Side-chain swaps in a nanobody designed against a phosphatidylethanolamine-binding protein

The target is a phosphatidylethanolamine-binding protein from Acetobacteraceae.

Target sequence: MGVMTVTLAMAPGPGFPEGSPAHRYILALALDGDGRPDAPAWIADEEPWPAMRIRPGETDIRGDVQYDEDSGWSLRFFNQADDRSDAPATGLTVHETLRPGAYVTVNEPEGEARSFRVVGVEAV

Starting nanobody, numbered sequentially along its chain: QVQLQESGGGLVQAGGSLRLSCTTSGFTSGYSEFSWFRQAPGEEREFVGAIERRRLYTDYADSVKGRFTISRDNAKNTFYLQMNSLKTEDTAVYYCAAIRYINRITKEKITYWGQGTQVTVSS

Computed backbone of the complex, before any changes:
């Protein structure tokens, strides 16, 4: 599969009993035959897979998708002034095929793991 | 061979508007981002704004946010910079650039530059 745009929105959980459609991640990911992030494709691709973090009341920030064989998938985010990131990585755990309605666990460095729901998967 | 050509520069009064165009060709390898930069005399080249290839984001320098808008016309292989509420501080040579990242970890990149177009904002 080619690179897809995957949109995540915060699912119901602690502090957000109805979730939050305004808390989003937007990710560019190649998906394998099972609809999961394609690690061999990431390793072979010289270009970063961009990401965006959207939180109410905060400036949207851009980042990219990273893969490590030991720690798995993560997101790193950059400030606008340069292409370097000082923030700890945001963990990304995919348990199932990424389709609308599926869930992804996001481990933000400042908090506990949260479920996000896939709300869109679009071809580029 | 990637080629970029700016047009649309000129003289405009403060408070006015101007639209720059950047016609592109030769993108057989693709690009990661398309960007506008500007350079005033005696200053370093300054980021103005960018649009990501998949439109995942559009980003602007704080000094132009809300006044400038980047757009794309896929059919014409052309990118635009709409500049509104222009200030004398916006006077500069404006460059379009196509950025191709070649290392997903370090973010090492190749930048293809246009030749520039002069924008002069008079008070």
């Amino acid at each position: 599969m080619g690179v897809m745009t995957v949109t995540l929105a915060m699912a119901p959980g602690p502090g957000f009993p109805e979730g939050s459609p305004a808390h989003r991640y937007i990710l560019a990911l190649a998906l394998d035959g099972d609809g999961r992030p394609d690690a061999p494709a990431w390793i072979a691709d010289e270009e970063p897979w961009p990401a965006m973090r959207i939180r109410p009341g905060e400036t949207d920030i851009r980042g990219d998708v990273q893969y490590d064989e030991d720690s798995g998938w993560s997101l790193r985010f950059f400030n606008q002034a340069d292409d370097r990131s000082d923030a700890p990585a945001t963990g990304l755990t995919v348990h199932e095929t990424l389709r609308p309605g599926a869930y992804v666990t996001v481990n933000e460095p400042e908090g506990e793991a949260r479920s996000f729901r896939v709300v869109g998967v679009e071809a580029v | 061979q990637v080629q970029l050509q700016e047009s649309g520069g000129g003289l405009v009064q403060a408070g006015g508007s101007l639209r720059l165009s950047c016609t592109t060709s030769g993108f057989t390898s693709g690009y990661s981002e398309f960007s506008w930069f500007r350079q005033a005399p005696g200053e370093e080249r300054e980021f103005v704004g960018a649009i990501e290839r998949r439109r995942l984001y559009t980003d602007y320098a704080d000094s132009v946010k809300g006044r400038f808008t980047i757009s794309r016309d896929n059919a014409k292989n052309t990118f635009y910079l709409q500049m509104n509420s222009l200030k004398t501080e916006d006077t500069a040579v404006y460059y379009c650039a196509a950025i191709r990242y070649i290392n997903r970890i370090t973010k090492e990149k190749i930048t293809y530059w246009g030749q520039g177009t002069q924008v002069t904002v008079s008070s």

All structures and binding effects described here are inferred by computation, not observed in experiments.

(1) The binder swap Lys107Arg, in CDR3, improves the modelled interface and gives the current lead. Lysine rests against the target's Pro48 and Phe78 and forms a salt bridge with its Asp64. Arginine keeps these contacts and also pairs with target Asp83. Its broader charged group probably suits these acids well enough to offset the nearby positive charge of target Arg76.

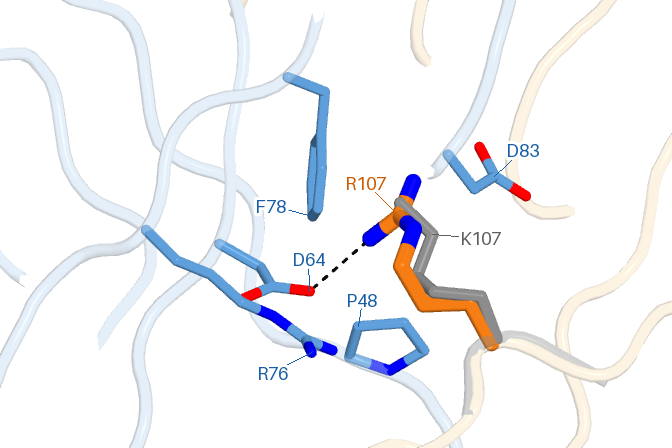
Lys107Arg, with the old side chain gray, the new one orange, and target Pro48, Asp64, Arg76, Phe78 and Asp83 blue. Dashes in these pictures mark polar contacts in a single prediction; the text follows the consensus of the predictions, so the two can differ.

(2) With Arg104Tyr, also in CDR3, the modelled interface deteriorates sharply, and the current lead stands. Arginine lies against the target's helical Trp42 and Ile43 and hydrogen-bonds to their backbone, while its own backbone bonds to target Glu46, Gln66 and Arg76. The tyrosine variant cannot be placed reliably, so its contacts are unknown. A rigid, neutral ring may be a poor substitute for a flexible, charged donor.

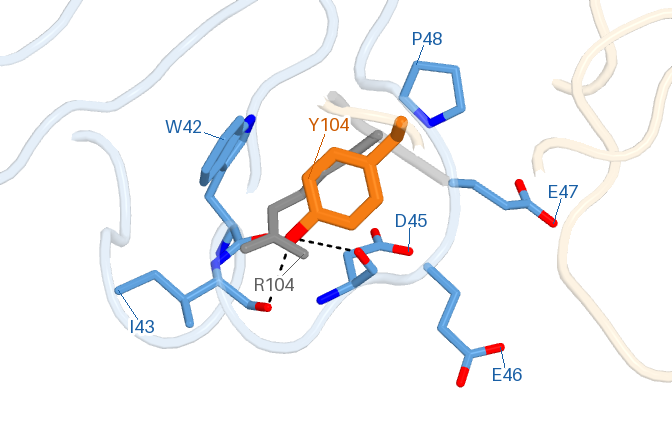
Arg104Tyr beside target Trp42, Ile43 and Asp45 to Pro48.

(3) The neighbouring swap Asn103Pro makes the modelled interface deteriorate severely and is dropped. Asparagine shares a main-chain hydrogen bond with target Glu46, whereas proline yields no dependable model of the complex. Proline lacks an amide hydrogen and restricts the backbone, either of which could disrupt this pairing.

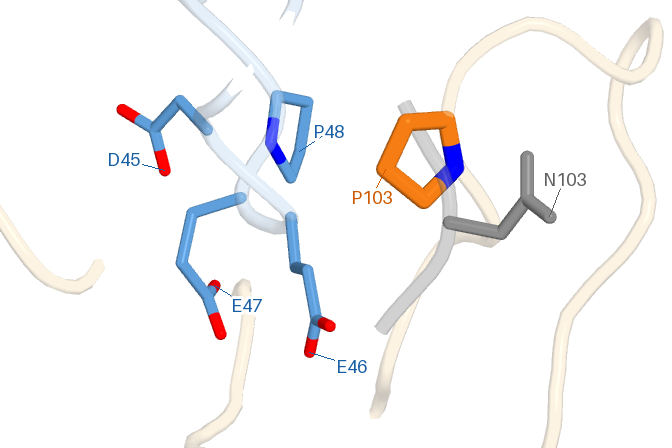
Asn103Pro beside target Asp45 to Pro48.

(4) In CDR1, Ser32Tyr improves the modelled interface and is carried forward. Serine only grazes target Glu47, while tyrosine covers Glu47, Pro48 and Pro50. Aromatic rings sit well against prolines, which plausibly explains the gain in this version of the binder.

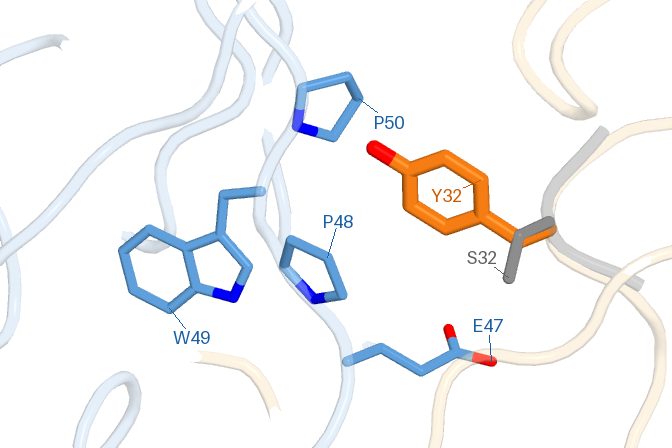
Ser32Tyr with target Glu47 to Pro50.

(5) The modelled interface deteriorates with Arg104Lys, so the current lead keeps arginine. Lysine still bonds to the target's Trp42 and Arg76 and adds the Asp45 backbone, but loses the bonds to Ile43, Glu46 and Gln66. Binder Asn103 also loses its bond to target Glu46. An amine apparently cannot sustain the network that arginine's branched head supports.

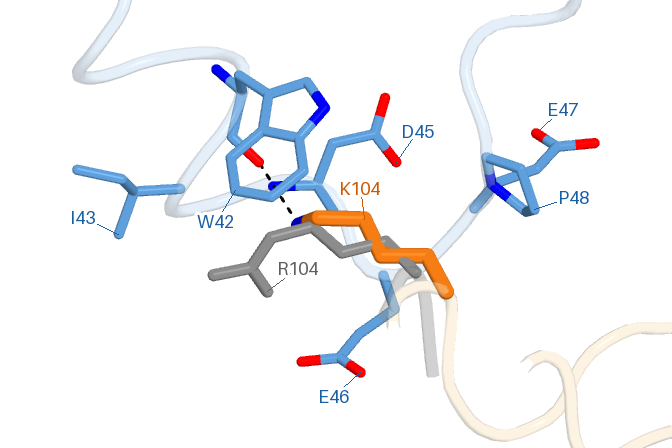
Arg104Lys among target Trp42, Ile43 and Asp45 to Pro48.

(6) Under Tyr32Trp the modelled interface deteriorates greatly, and tyrosine stays. Tryptophan gives up the target's Glu47, Pro48 and Pro50 and finds no lasting partner. Binder Tyr31 takes over that patch, but the salt bridge from binder Arg53 to target Glu47 disappears. The larger ring seems not to fit, forcing CDR1 to rearrange.

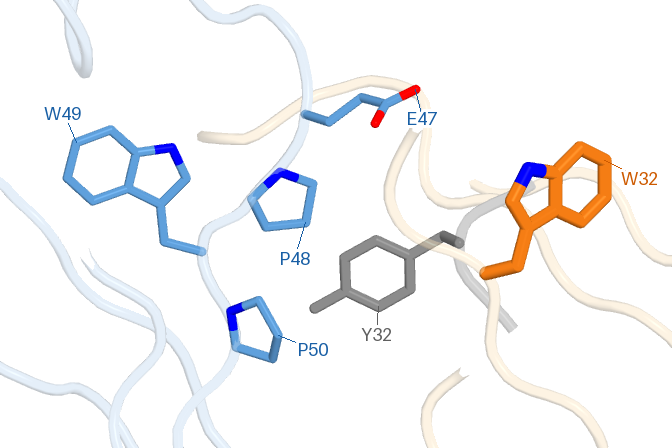
Tyr32Trp with target Glu47 to Pro50.

(7) This trial makes the CDR2 swap Arg53Ser, and the modelled interface deteriorates. Arginine pairs with target Glu47, whereas the short, neutral serine holds no stable contact. Binder Tyr32 also leaves target Pro48 and Pro50, and contacts gained elsewhere appear not to compensate. The swap is set aside.

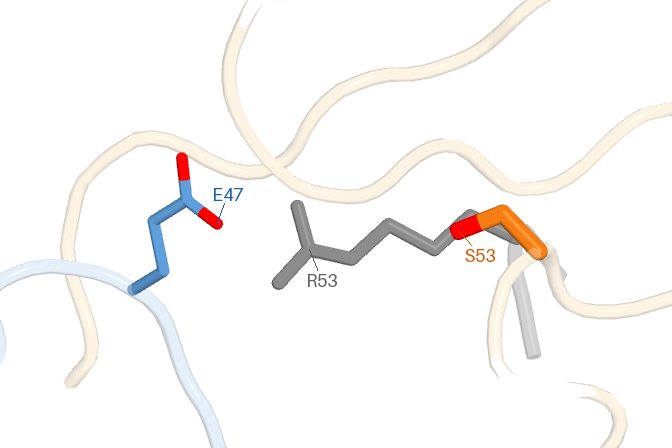
Arg53Ser and target Glu47.

(8) Gly30Ala and Tyr31Leu in CDR1, Arg55Leu in CDR2 and Arg104Lys in CDR3 together improve the modelled interface, and all enter the current lead. Binder Arg55 has no steady partner, but leucine settles against the target's Thr5, Ile26, Ala28, Pro50 and Ala51, a largely nonpolar strand surface. Binder positions 30 and 31, previously unengaged, merely brush target Glu47, and Lys104 bonds as in trial 5. Binder Arg54 gains salt bridges to target Asp45 and Glu47, while binder Leu56 leaves target Ile26 and Leu27. Leu55 is a plausible source of the gain, particularly as Arg104Lys alone is unfavourable, but the trial does not isolate it.

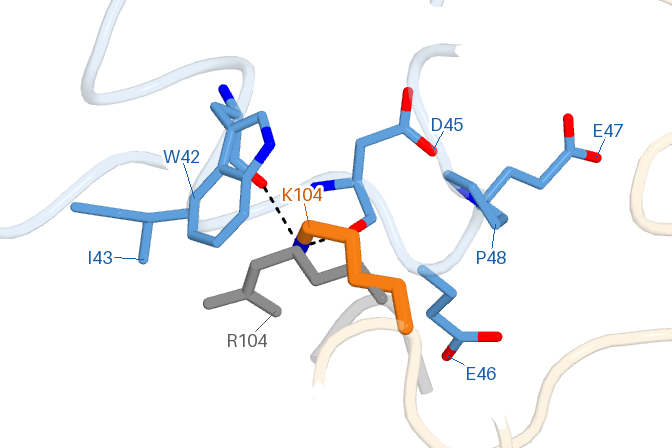
Arg104Lys with target Trp42, Ile43 and Asp45 to Pro48.

(9) When Ser29Arg in CDR1, Arg53Ser and Arg54Phe in CDR2, and Ile105Phe in CDR3 are combined, the modelled interface deteriorates sharply, and none is kept. Binder positions 53 and 54 lose their salt bridges to the target's acidic loop, and Phe54 instead lies against target Ala28, Pro50 and Val124. The new Arg29 pairs with target Asp45, and Phe105 retains isoleucine's contacts with target Trp42 and Arg76. Lost charge pairing may be responsible, but the whole binder shifts and no single swap can be blamed.

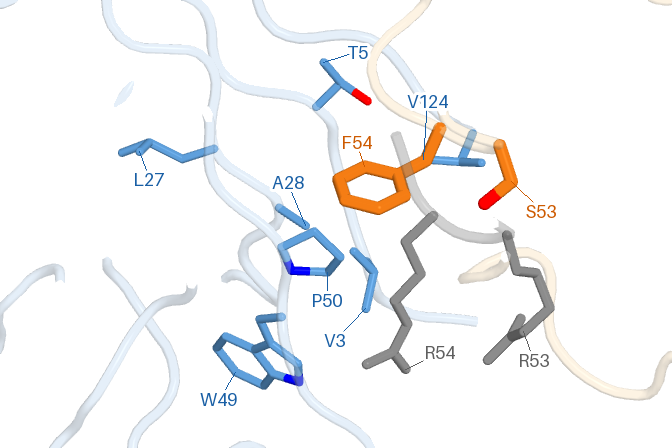
Arg54Phe and Arg53Ser with target residues including Val3, Ala28, Pro50 and Val124.

(10) Tyr32Arg causes a large deterioration of the modelled interface and is discarded. Arginine forms a salt bridge with target Glu47 but abandons tyrosine's contacts with target Pro48 and Pro50. Binder Arg54 loses its bond to the Glu47 backbone, and binder Leu55 leaves target Thr5. Another arginine may crowd an acid already served by the binder's Arg53 and Arg54.

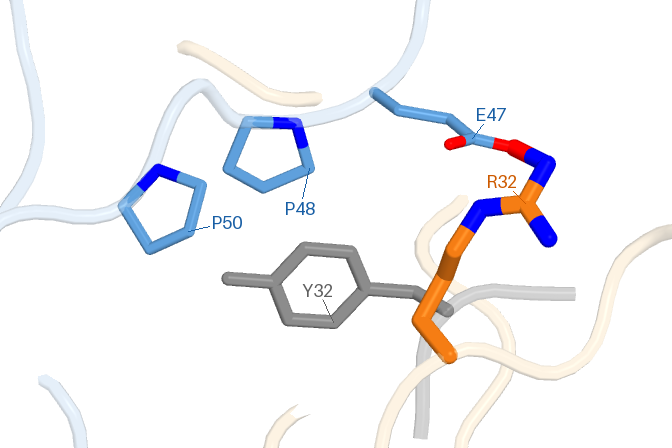
Tyr32Arg with target Glu47, Pro48 and Pro50.

(11) With Tyr32Arg, Arg54Asp, Lys104Arg and Ile105Val together, the modelled interface deteriorates, leaving the current lead in place. Binder Arg104 recovers its bonds to target Ile43, Glu46 and Gln66, and binder Arg32 pairs with target Glu47. However, the smaller Val105 no longer touches target Trp42, and Asp54 forfeits the salt bridges to target Asp45 and Glu47. Reversing a charge near this acidic loop is probably costly, although the individual effects cannot be separated.

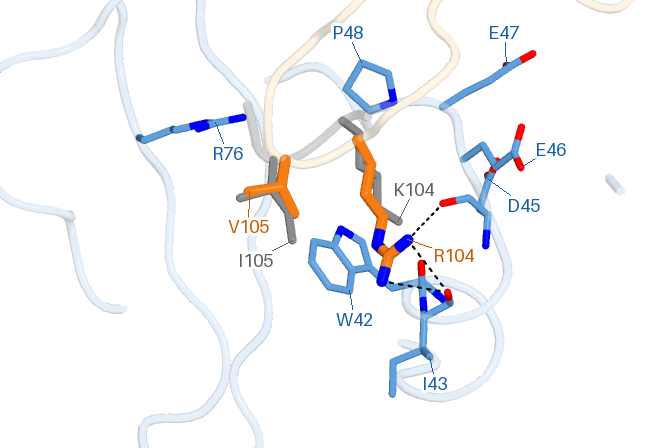
Lys104Arg and Ile105Val with target Trp42, Ile43, Asp45 to Pro48 and Arg76.

(12) The modelled interface deteriorates with Glu52Asp in CDR2, so glutamate remains. Both acids touch target Pro50, and that contact does not explain the result. The shorter side chain may act indirectly, since the binder's Tyr32, Leu55 and Tyr57 lose contact with the target's Pro48, Thr5 and Arg62, respectively.

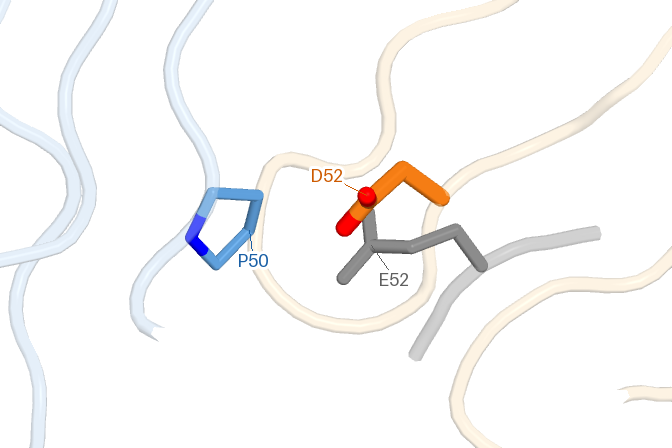
Glu52Asp and target Pro50.

(13) Arg53Asn leaves the modelled interface essentially unchanged and is not adopted. The salt bridge to target Glu47 disappears, and asparagine forms nothing lasting in its place. The contrast with serine in trial 7 may arise because binder Arg54 now also pairs with that acid, or because asparagine better preserves the shape of CDR2.

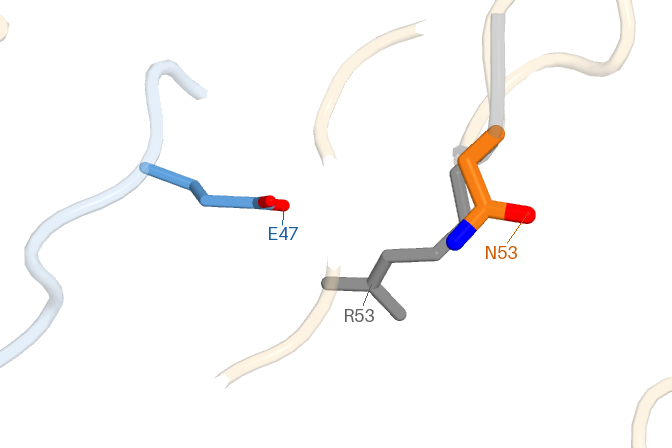
Arg53Asn and target Glu47.

(14) After Tyr57Phe, in CDR2, the modelled interface holds about level, and the current lead stands. Tyrosine leans on the target's Met52 and Arg62, while phenylalanine meets its Ile26, Pro50, Ala51 and Met52. Binder Leu55 cedes target Ile26 and Ala51, and binder Arg54 loses its salt bridge to target Glu47. Removing the hydroxyl seems to redistribute contacts without net benefit.

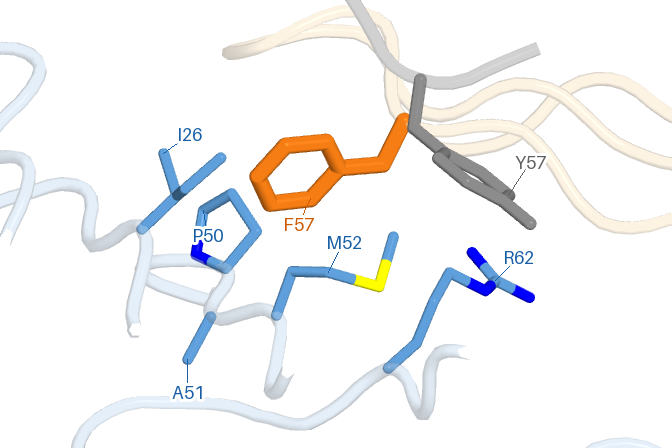
Tyr57Phe with target Ile26, Pro50, Ala51, Met52 and Arg62.

(15) Tyr32Ser, which restores the starting residue, improves the modelled interface and joins the current lead. Serine gives up the target's Pro48 and Pro50 but hydrogen-bonds to its Glu47. Binder Ser29 gains a bond to target Glu46, though binder Glu33 loses its salt bridge to target Arg62. The reversal of trial 4 suggests that context matters: after the swaps of trial 8, a small polar residue may fit the acidic loop better than a ring.

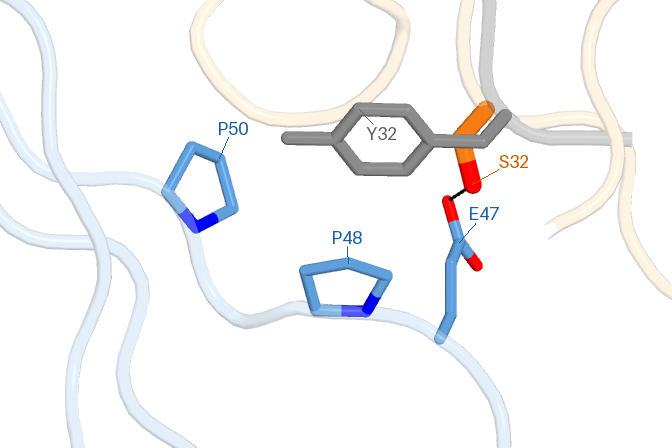
Tyr32Ser with target Glu47, Pro48 and Pro50.

(16) With Leu55Trp the modelled interface deteriorates severely, and leucine is retained. Tryptophan keeps the target's Pro50 and Ala51 and adds Met52, but loses Thr5, Ile26 and Ala28. The bonds from binder Ser29 and Ser32 to the acidic loop also vanish. The bulky, flat ring probably cannot follow this surface as leucine does.

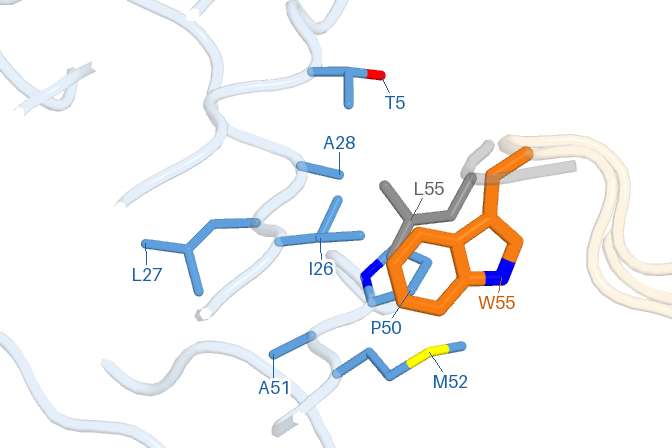
Leu55Trp with target Thr5, Ile26 to Ala28 and Pro50 to Met52.

The best design overall comes from trial 15. It differs from the start by Gly30Ala, Tyr31Leu, Arg55Leu, Arg104Lys and Lys107Arg, and its interface is confidently modelled and greatly improved.

Final sequence: QVQLQESGGGLVQAGGSLRLSCTTSGFTSALSEFSWFRQAPGEEREFVGAIERRLLYTDYADSVKGRFTISRDNAKNTFYLQMNSLKTEDTAVYYCAAIRYINKITREKITYWGQGTQVTVSS

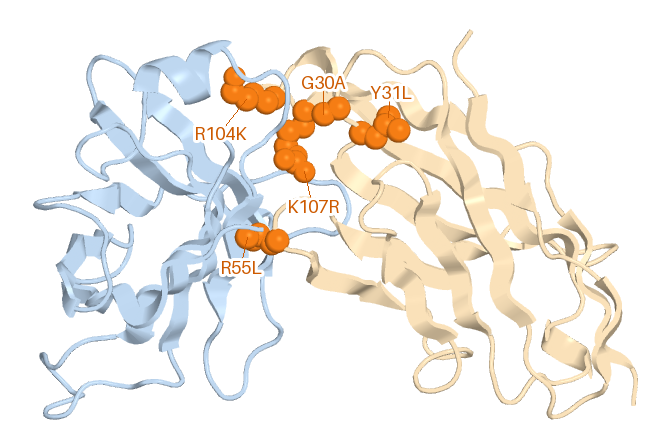
The final complex, with the target pale blue, the binder pale orange and side chains that differ from the start as orange spheres.

The predictions favour a binder that meets the target's acids with positive or polar groups and its nonpolar strands with moderately sized hydrophobic ones. In CDR3, they favour arginine at 107, spanning target Asp64 and Asp83, and a long, positive donor at 104 for the backbone around target Trp42. Lysine serves there in the final design, although arginine does better in the isolated comparison. In CDR2, the favoured arrangement has Arg54 facing target Asp45 and Glu47, Leu55 covering the strands, glutamate at 52, and tyrosine or phenylalanine at 57. Binder position 53 tolerates asparagine in the later background, and position 32 prefers serine or tyrosine depending on its surroundings. The models disfavour proline at 103, tyrosine at 104, tryptophan at 32 or 55, arginine at 32, aspartate at 52 and serine at 53. Removing the positive charge at 54 also looks unfavourable, though that evidence comes only from combined swaps.